Nanobody mutations against an AraC effector-binding domain

The nanobody covers a helical face of its target, an AraC effector-binding domain-containing protein from Pseudomonadota, along with the strands and loops beside it. The surface mixes aliphatic and aromatic side chains with polar and charged ones. All structures and changes in binding described here are computed, and none has been measured.

Target sequence: MHISTVTLPEMKLAGLPLAGPLSDLEADMPDIWSTFLERESELGETNGLRYGVSLQDKHGVRIECIAAEVQDLNSLPPGMIGIRIPERRYAMLTHRGPVTRVQATYLTGYAAIEQLGMVQDEEGWRIERYDRRYTPALHDGNRPDNAYDILIPLL

Starting nanobody: EVQLVESGGGLVQPGGSLRLSCAASGRTDSILAVGWFRQAPGKGRELVASILPSYNYTYYPDSVEGRFTISRDNAKRMVYLQMNSLRAEDTAVYYCAALESPNFFGFKMYWGQGTQVTVSS

Modelled complex:
Amino acid sequence: MHISTVTLPEMKLAGLPLAGPLSDLEADMPDIWSTFLERESELGETNGLRYGVSLQDKHGVRIECIAAEVQDLNSLPPGMIGIRIPERRYAMLTHRGPVTRVQATYLTGYAAIEQLGMVQDEEGWRIERYDRRYTPALHDGNRPDNAYDILIPLL
Amino acid sequence: EVQLVESGGGLVQPGGSLRLSCAASGRTDSILAVGWFRQAPGKGRELVASILPSYNYTYYPDSVEGRFTISRDNAKRMVYLQMNSLRAEDTAVYYCAALESPNFFGFKMYWGQGTQVTVSS
């Protein structure tokens, strides 16, 4: 697996939050993606990229936010939240293939981060970035040519 | 903390078989994925099998697919790698690895000590 480093500029994301234990997140994720895609036009014109942002408050509550990039965070549709992600460095992995195999991508990517001497920022937010290659609820997860990016924050 | 201990390595002739074992202890309830990696001299670590324990989803690269099988025994907290039709190029140190989510912000990777597999006539 090839792993690269990228610096992304500040991003303003708006989208739908989903909170709970991991099993609830996994069970509800398809419906939240469908709802987000139906409501995406409420954010105006977007760039076709969609994001899953893994958040956690200091009390251990797991939060995933399904979002798109917006120009500003001043007036959000009902039930959506705004996230400002500062400019920072990431290790970038690309998952390729059926999404049921993504554990191999994560295992290989974290191994490569260690081997290359990179240091994960364990308090930074992990990002999954989706596009026309694969977007949940739009594309069949079993396709052999699916792809999406995983961005792991670095110190 | 998660601790992983491999066993089952050794010397085997080409065409032979070995079964590697990985015993997990500690905080195993937050393990998301388990994999077997190998490292030949002068090379990086290469994933050769992975399993998602909650769903029994497996993955193998083309170099070993059809020859290697990963499996688990959750009651014993064991993960196994059955290696069949071994070749000289399978010679490496094999490591068990676990990806654990101690919190939602990041994942943490744990490694066993490694077990040597040598395929030689």

Numbering runs sequentially along each chain, with no antibody scheme. At the start, CDR1, CDR2 and framework residues, with L99 and M109 of CDR3, lie along the helical stretch from target T100 to Q115. The middle of CDR3 reaches target Q56, R62 and the region from Q120 to R126. Mutations are always in the binder, and each mutant is compared with the parent sequence, meaning the best design up to that point.

Y57H+S101T+F104D+F105L is predicted to yield a much looser binder. Binder T101 loses the serine's hydrogen bond to target R62. Binder D104 gives up contact with target Q56 and puts a negative charge near target E122, a plausible source of repulsion. Binder L105 finds new neighbors, including target W125, but the set is dropped.

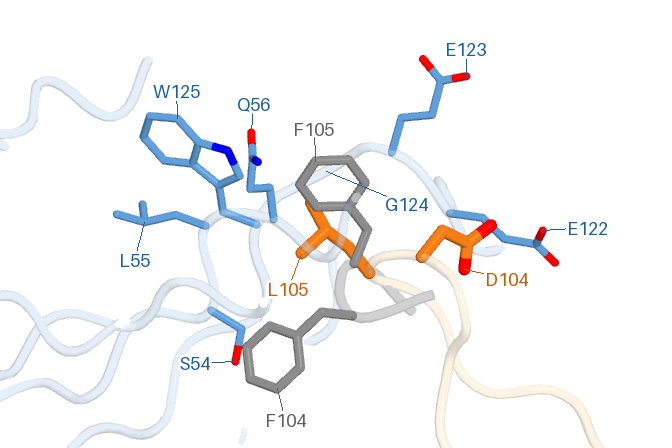
F105L and F104D near target Q56, E122 and W125, with old side chains gray, new ones orange and target residues blue, as in all close-ups. Only one of the repeated predictions is pictured each time, with dashes for its possible hydrogen bonds; the text counts only contacts that most of the models share.

Relative to the parent sequence, N103E+F104G seems in the model to favor complex formation. Binder G104 keeps the backbone hydrogen bond to target Q56, so that bond needs no phenyl ring. Binder E103 only grazes target G60 and R62. Glycine's flexibility or an acid near the arginine might help, though the contacts show no clear gain. Both mutations enter the parent sequence.

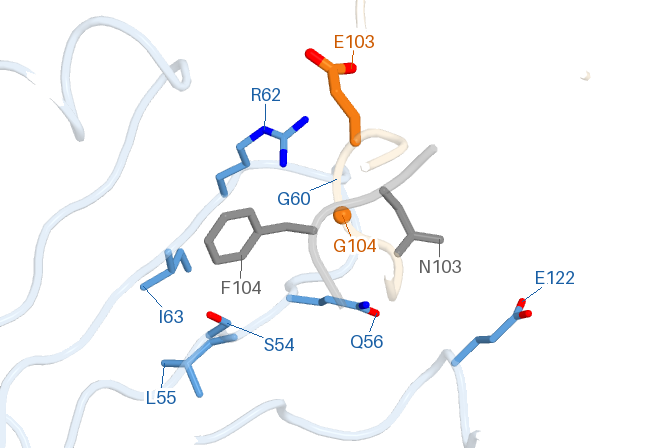
F104G and N103E near target Q56, G60 and R62.

L32N+G35F+S50R+G104Y is likely a far poorer binder, and no reliable complex is predicted. In the parent, binder G35 and S50 lie at the edge of contact with target L107, and binder G104 bonds to target Q56 through its backbone. Large side chains at these small positions may crowd the interface. The parent stays.

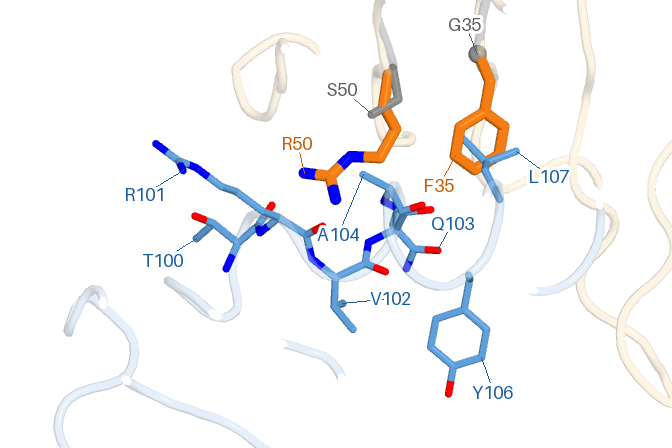
S50R and G35F near target A104 and L107, with the mutant laid onto the earlier design's pose.

There is reason to expect that S50R+Y59F+G106V+F107G makes binding much weaker. Again the model cannot place the binder with confidence. F107G removes a ring that rests against target Y106, Y110 and R126, while G106V restricts a backbone that bonds to target E122. S50R is shared with the previous mutant but is not tested alone. None is kept.

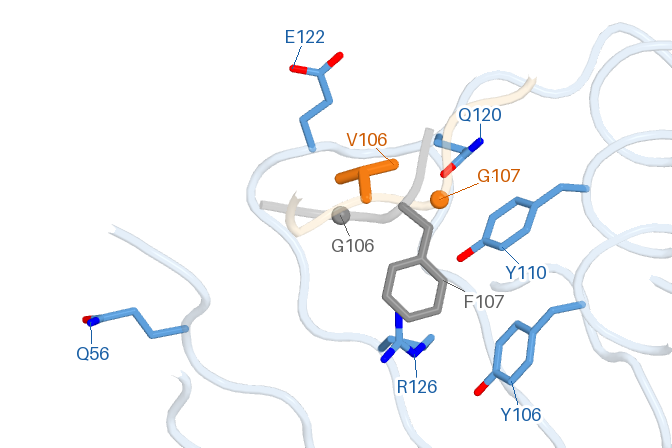
F107G and G106V near target Y106, Y110, E122 and R126.

G35A+L99I+G104S+G106S is predicted to bind far more loosely, with no dependable binding geometry. The changes are chemically modest, but they replace several glycines at once and add a β-branch at binder 99, where leucine meets target Y106 and Y110. Together they may alter the shape of CDR3. The parent is unchanged.

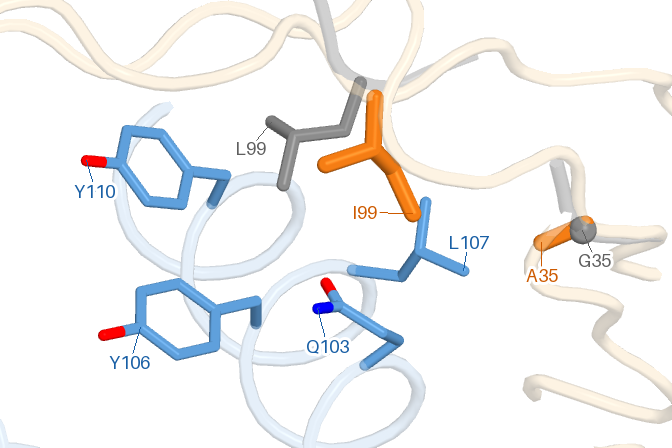
L99I and G35A near target Y106, L107 and Y110, with the mutant laid onto the earlier design's pose.

In the model, A33V+Y55M+Y57W+Y59H strongly disfavors complex formation. Binder M55 cannot make the tyrosine's hydrogen bond to target E26, while binder V33, W57 and H59 keep their predecessors' partners. CDR3 shifts too, with binder S101 and G104 forming bonds to target D57 as their backbone bonds to target R62 and Q56 disappear. These changes do not single out a cause, and the mutant is set aside.

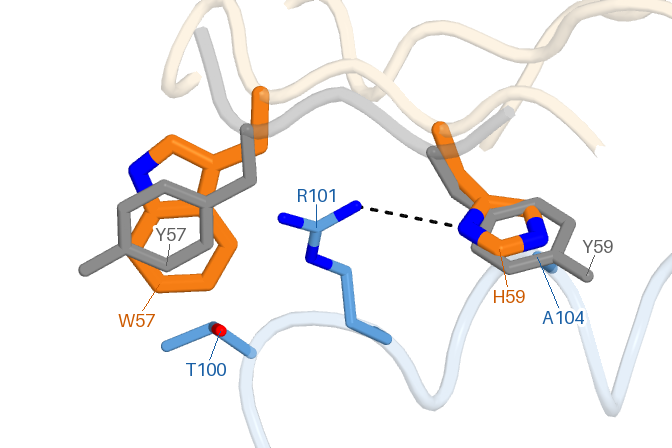
Y59H and Y57W beside target T100, R101 and A104.

A33L+V34L+Y59I+F105N is likely a poorer binder than the parent sequence. The amide of binder N105 bonds to the target backbone from S54 to D57 and at G124, where phenylalanine made only light contact nearby. However, binder L52 leaves target Q103, and binder S101 and G104 lose backbone bonds. Buried polar groups must shed water, so extra hydrogen bonds need not bring a net gain. The parent stands.

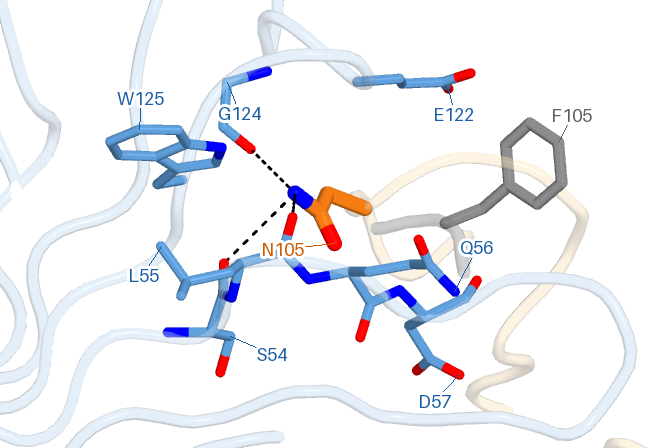
F105N among target S54 to D57, E122 and G124.

P102L+F107R is expected to make binding weaker. Binder R107 keeps contact with target Y110 and the backbone bond to target Q120, but loses target Y106 and sits near the like charges of target R62 and R126. Binder L102 only brushes the target, and binder S101 loses its bonds to target R62. A positive charge with no new polar partner may be costly here. The pair is not retained.

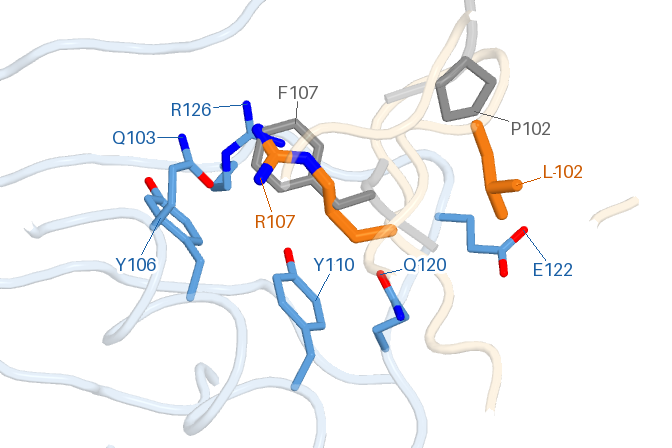
F107R and P102L near target Y106, Y110, E122 and R126.

A33M+Y59R+E103L+K108V yields a much looser binder in the prediction, docked in a different orientation. Binder V108 loses the lysine's salt bridge to target E122, and binder M33 moves from target Q103 and L107 to target A19 and V61. Binder R59 forms a salt bridge with target D28, but this belongs to the displaced complex and says little about the original site. The mutant is dropped.

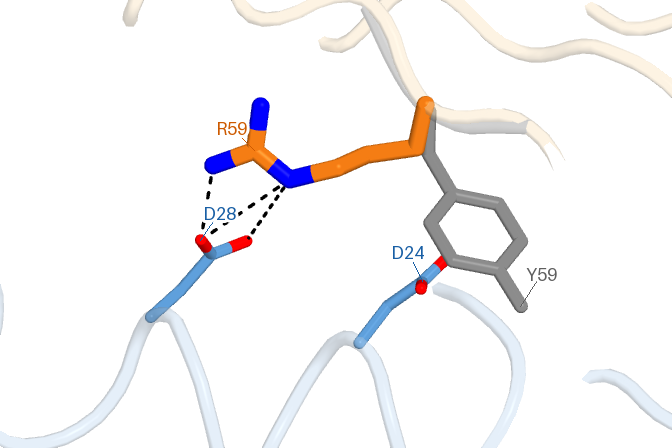
Y59R near target D24 and D28, with the old binder laid onto the new pose.

G104P+F107S seems, by computation, to strongly disfavor complex formation. Binder P104 touches target S54 through D57 and W125, but the backbone bond to target Q56 is gone, possibly because proline is rigid and lacks an amide hydrogen. Binder S107 still meets target Y110 but no longer reaches target Y106 or R126. Neither mutation is kept.

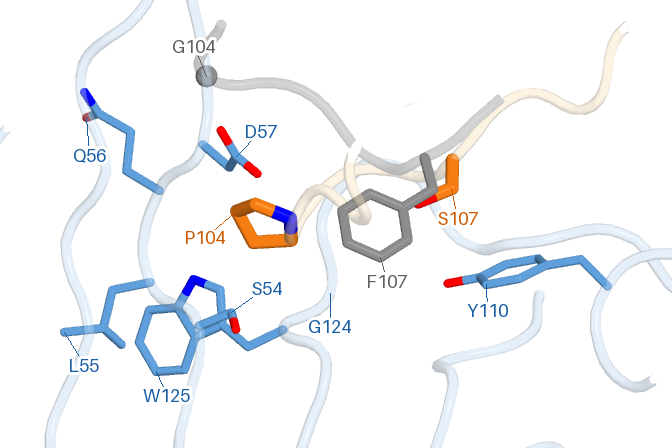
G104P and F107S near target Q56, D57, Y110 and W125, with the old binder laid onto the new pose.

S50F+Y55N+E103N+F107W is likely a far poorer binder, for which no trustworthy complex emerges. It enlarges binder 50 beside target A104 and L107, and binder 107 beside target Y106 and Y110. It also shortens the side chain that bonds to target E26 and reverts binder 103. Crowding is one possible explanation. The parent carries on.

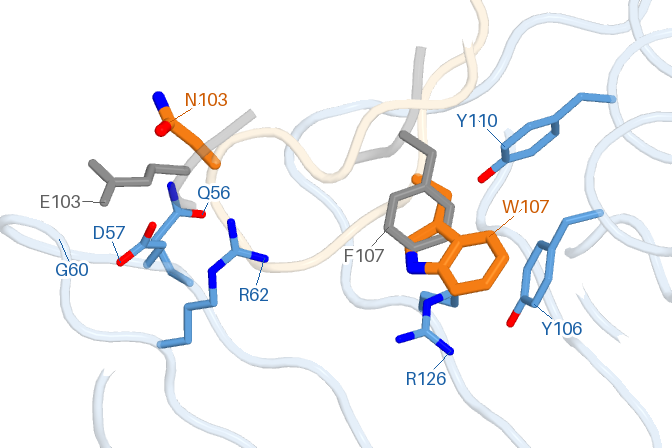
F107W and E103N near target R62, Y106, Y110 and R126.

There is reason to expect that A97S+S101F+G106M+F107L weakens binding. Binder F101 trades a side-chain hydrogen bond to target R62 for nonpolar contact. Binder M106 touches target Q120 and E122 but loses the backbone bond to the latter. Binder L107 keeps the ring's neighbors without the backbone bond to target Q120. The added contact apparently fails to repay the lost bonds, and the set is discarded.

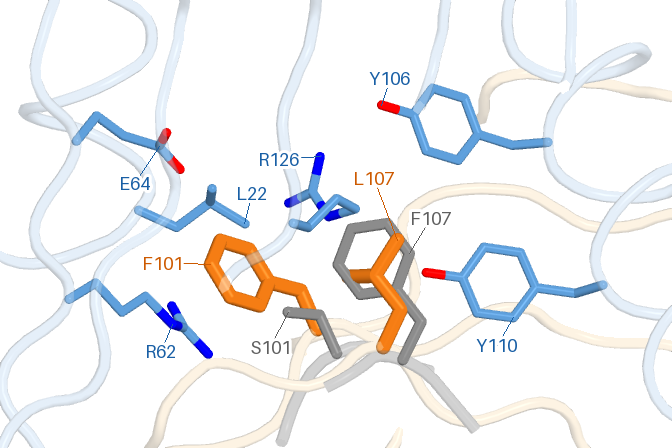
F107L and S101F near target R62, Y106, Y110 and R126.

A33V+P102L+F105G+F107R is predicted to yield a tighter binder. Binder R107 now hydrogen-bonds to target Q103 and lies against both target Y106 and Y110, though it remains close to target R126. Binder G105 makes a backbone bond to target R126, binder L102 engages target R62 and E122, and binder V33 stays on target Q103 and L107. Since P102L+F107R alone scores below the same parent, the difference comes from adding A33V+F105G. Removing the ring at 105 may let the loop seat the arginine better. All four are carried forward.

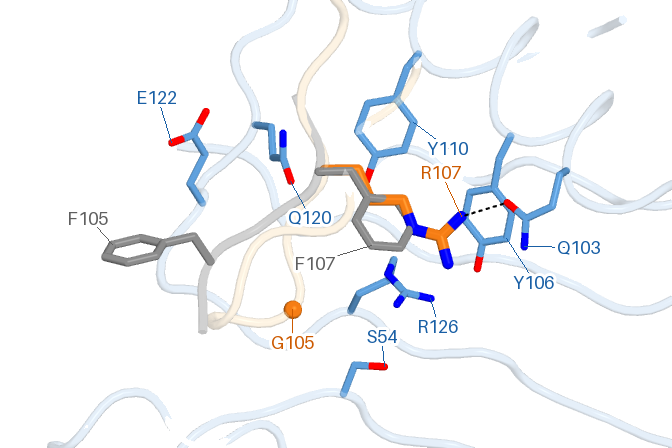
F107R and F105G near target Q103, Y106, Y110 and R126.

Relative to this parent sequence, L32P+L52F+L102I+R107V is computed to strongly disfavor complex formation. Binder V107 loses both the hydrogen bond to target Q103 and the contact with target Y106, which suggests that reach matters here. Binder I102 loses its backbone bond to target R62, and binder P32 has no steady partner. Binder F52 still meets target Q103. The parent is retained.

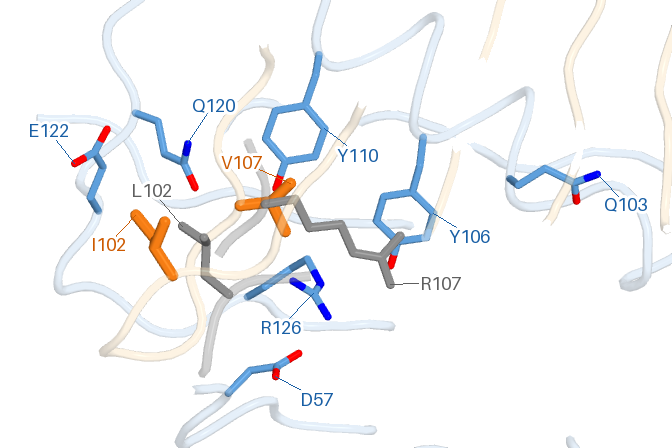
R107V and L102I near target Q103, Y106, Y110 and E122.

L32I+G104S+G106N+M109I is likely a better binder than the parent sequence. Binder I32 makes firmer contact with target Q103, and binder N106 rests on target Q120 while bonding to the backbone of target G124. Binder I109 covers target L107, Y110 and A111 but gives up target E114. Binder S101 switches from target R62 to D57, and binder Y55 bonds to target E26 again. Binder S104 makes only light contact, yet shows that this position can do without glycine. The gain belongs to the set, which is carried forward.

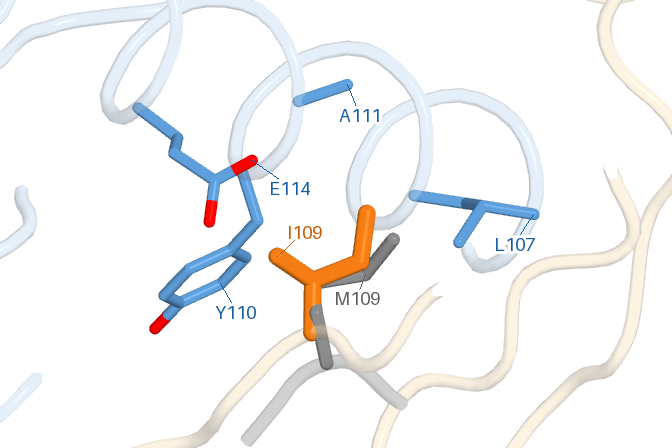
M109I beside target L107, Y110, A111 and E114.

I32V+L52S+Y55F+Y59N is expected to make binding neither stronger nor weaker. Binder F55 loses the hydrogen bond to target E26, but binder S54 supplies one. Binder N59 gains a bond to target R101, binder S52 still meets target Q103, and binder V32 loosens its contact there. Gains and losses plausibly cancel, and the parent stays.

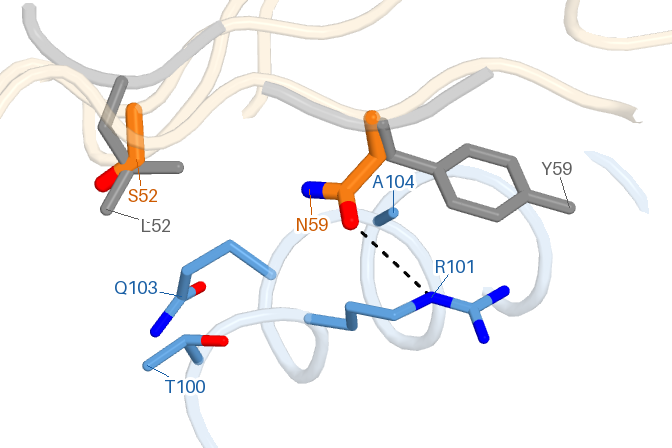
Y59N and L52S near target R101, Q103 and A104.

Y59L+G105R is predicted to yield a much looser binder. Binder L59 still touches target A104 and adds target R101. Binder R105 reaches target L55 and W125, but binder E103 and N106 lose their bonds to the backbone of target D57 and G124, and binder L47 leaves target A104. The long side chain may push the loop out of place, although Y59L could also contribute. Neither is kept.

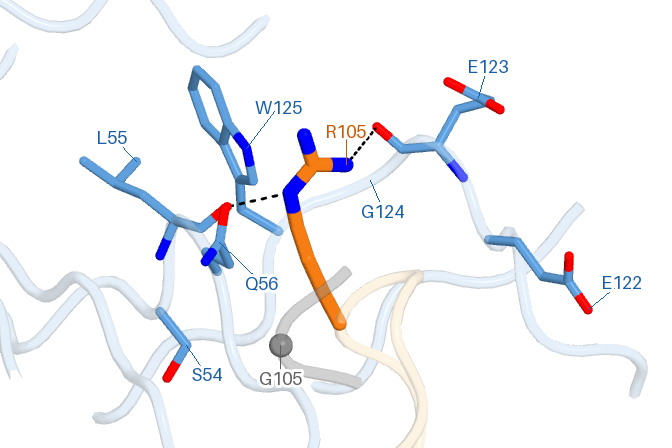
G105R near target L55, E122 and W125.

The best design overall combines L32I+A33V+P102L+N103E+F104S+F105G+G106N+F107R+M109I. Its interface is modelled with confidence, and its predicted binding is far better than that of the starting nanobody.

Final nanobody: EVQLVESGGGLVQPGGSLRLSCAASGRTDSIIVVGWFRQAPGKGRELVASILPSYNYTYYPDSVEGRFTISRDNAKRMVYLQMNSLRAEDTAVYYCAALESLESGNRKIYWGQGTQVTVSS

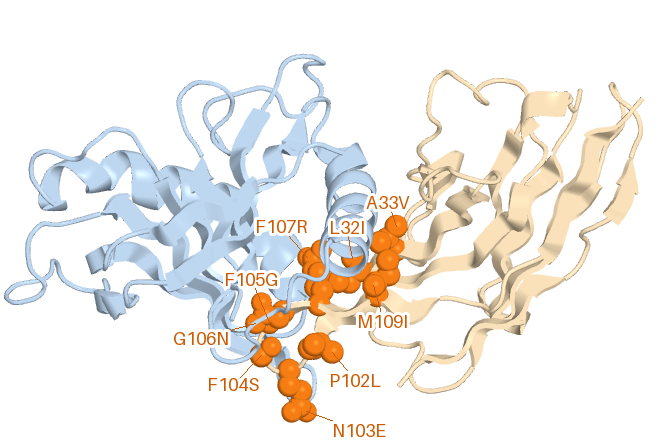
The whole final complex, with the target pale blue, the binder pale orange and side chains that differ from the start as orange spheres.

The predictions favor nonpolar cover over target A104, Y106, L107, Y110 and A111, supplied by binder V33, F37, L47, L99 and I109. Binder W111 adds contact with target A111 and a hydrogen bond to target E114. Binder 107 does best with a side chain long enough to reach both target tyrosines. Arginine there also bonds to target Q103, but is favored only together with valine at binder 33 and glycine at 105.

In the rest of CDR3, the predictions favor small residues at binder 104 and 105, with hydrogen bonds from binder S101 and E103 to target D57, from binder N106 to target G124, and from the backbone at binder 105 and 107 to target R126 and Q120. CDR2 appears more forgiving, with a bond to target E26 available from binder Y55 or S54.

Changes to avoid, judging only from mutants with several mutations, are bulk at binder 35 or 50, an acid or proline at 104, a long side chain at 105 and a short one at 107. Extra contacts at one position are a poor guide when neighboring residues lose their backbone hydrogen bonds.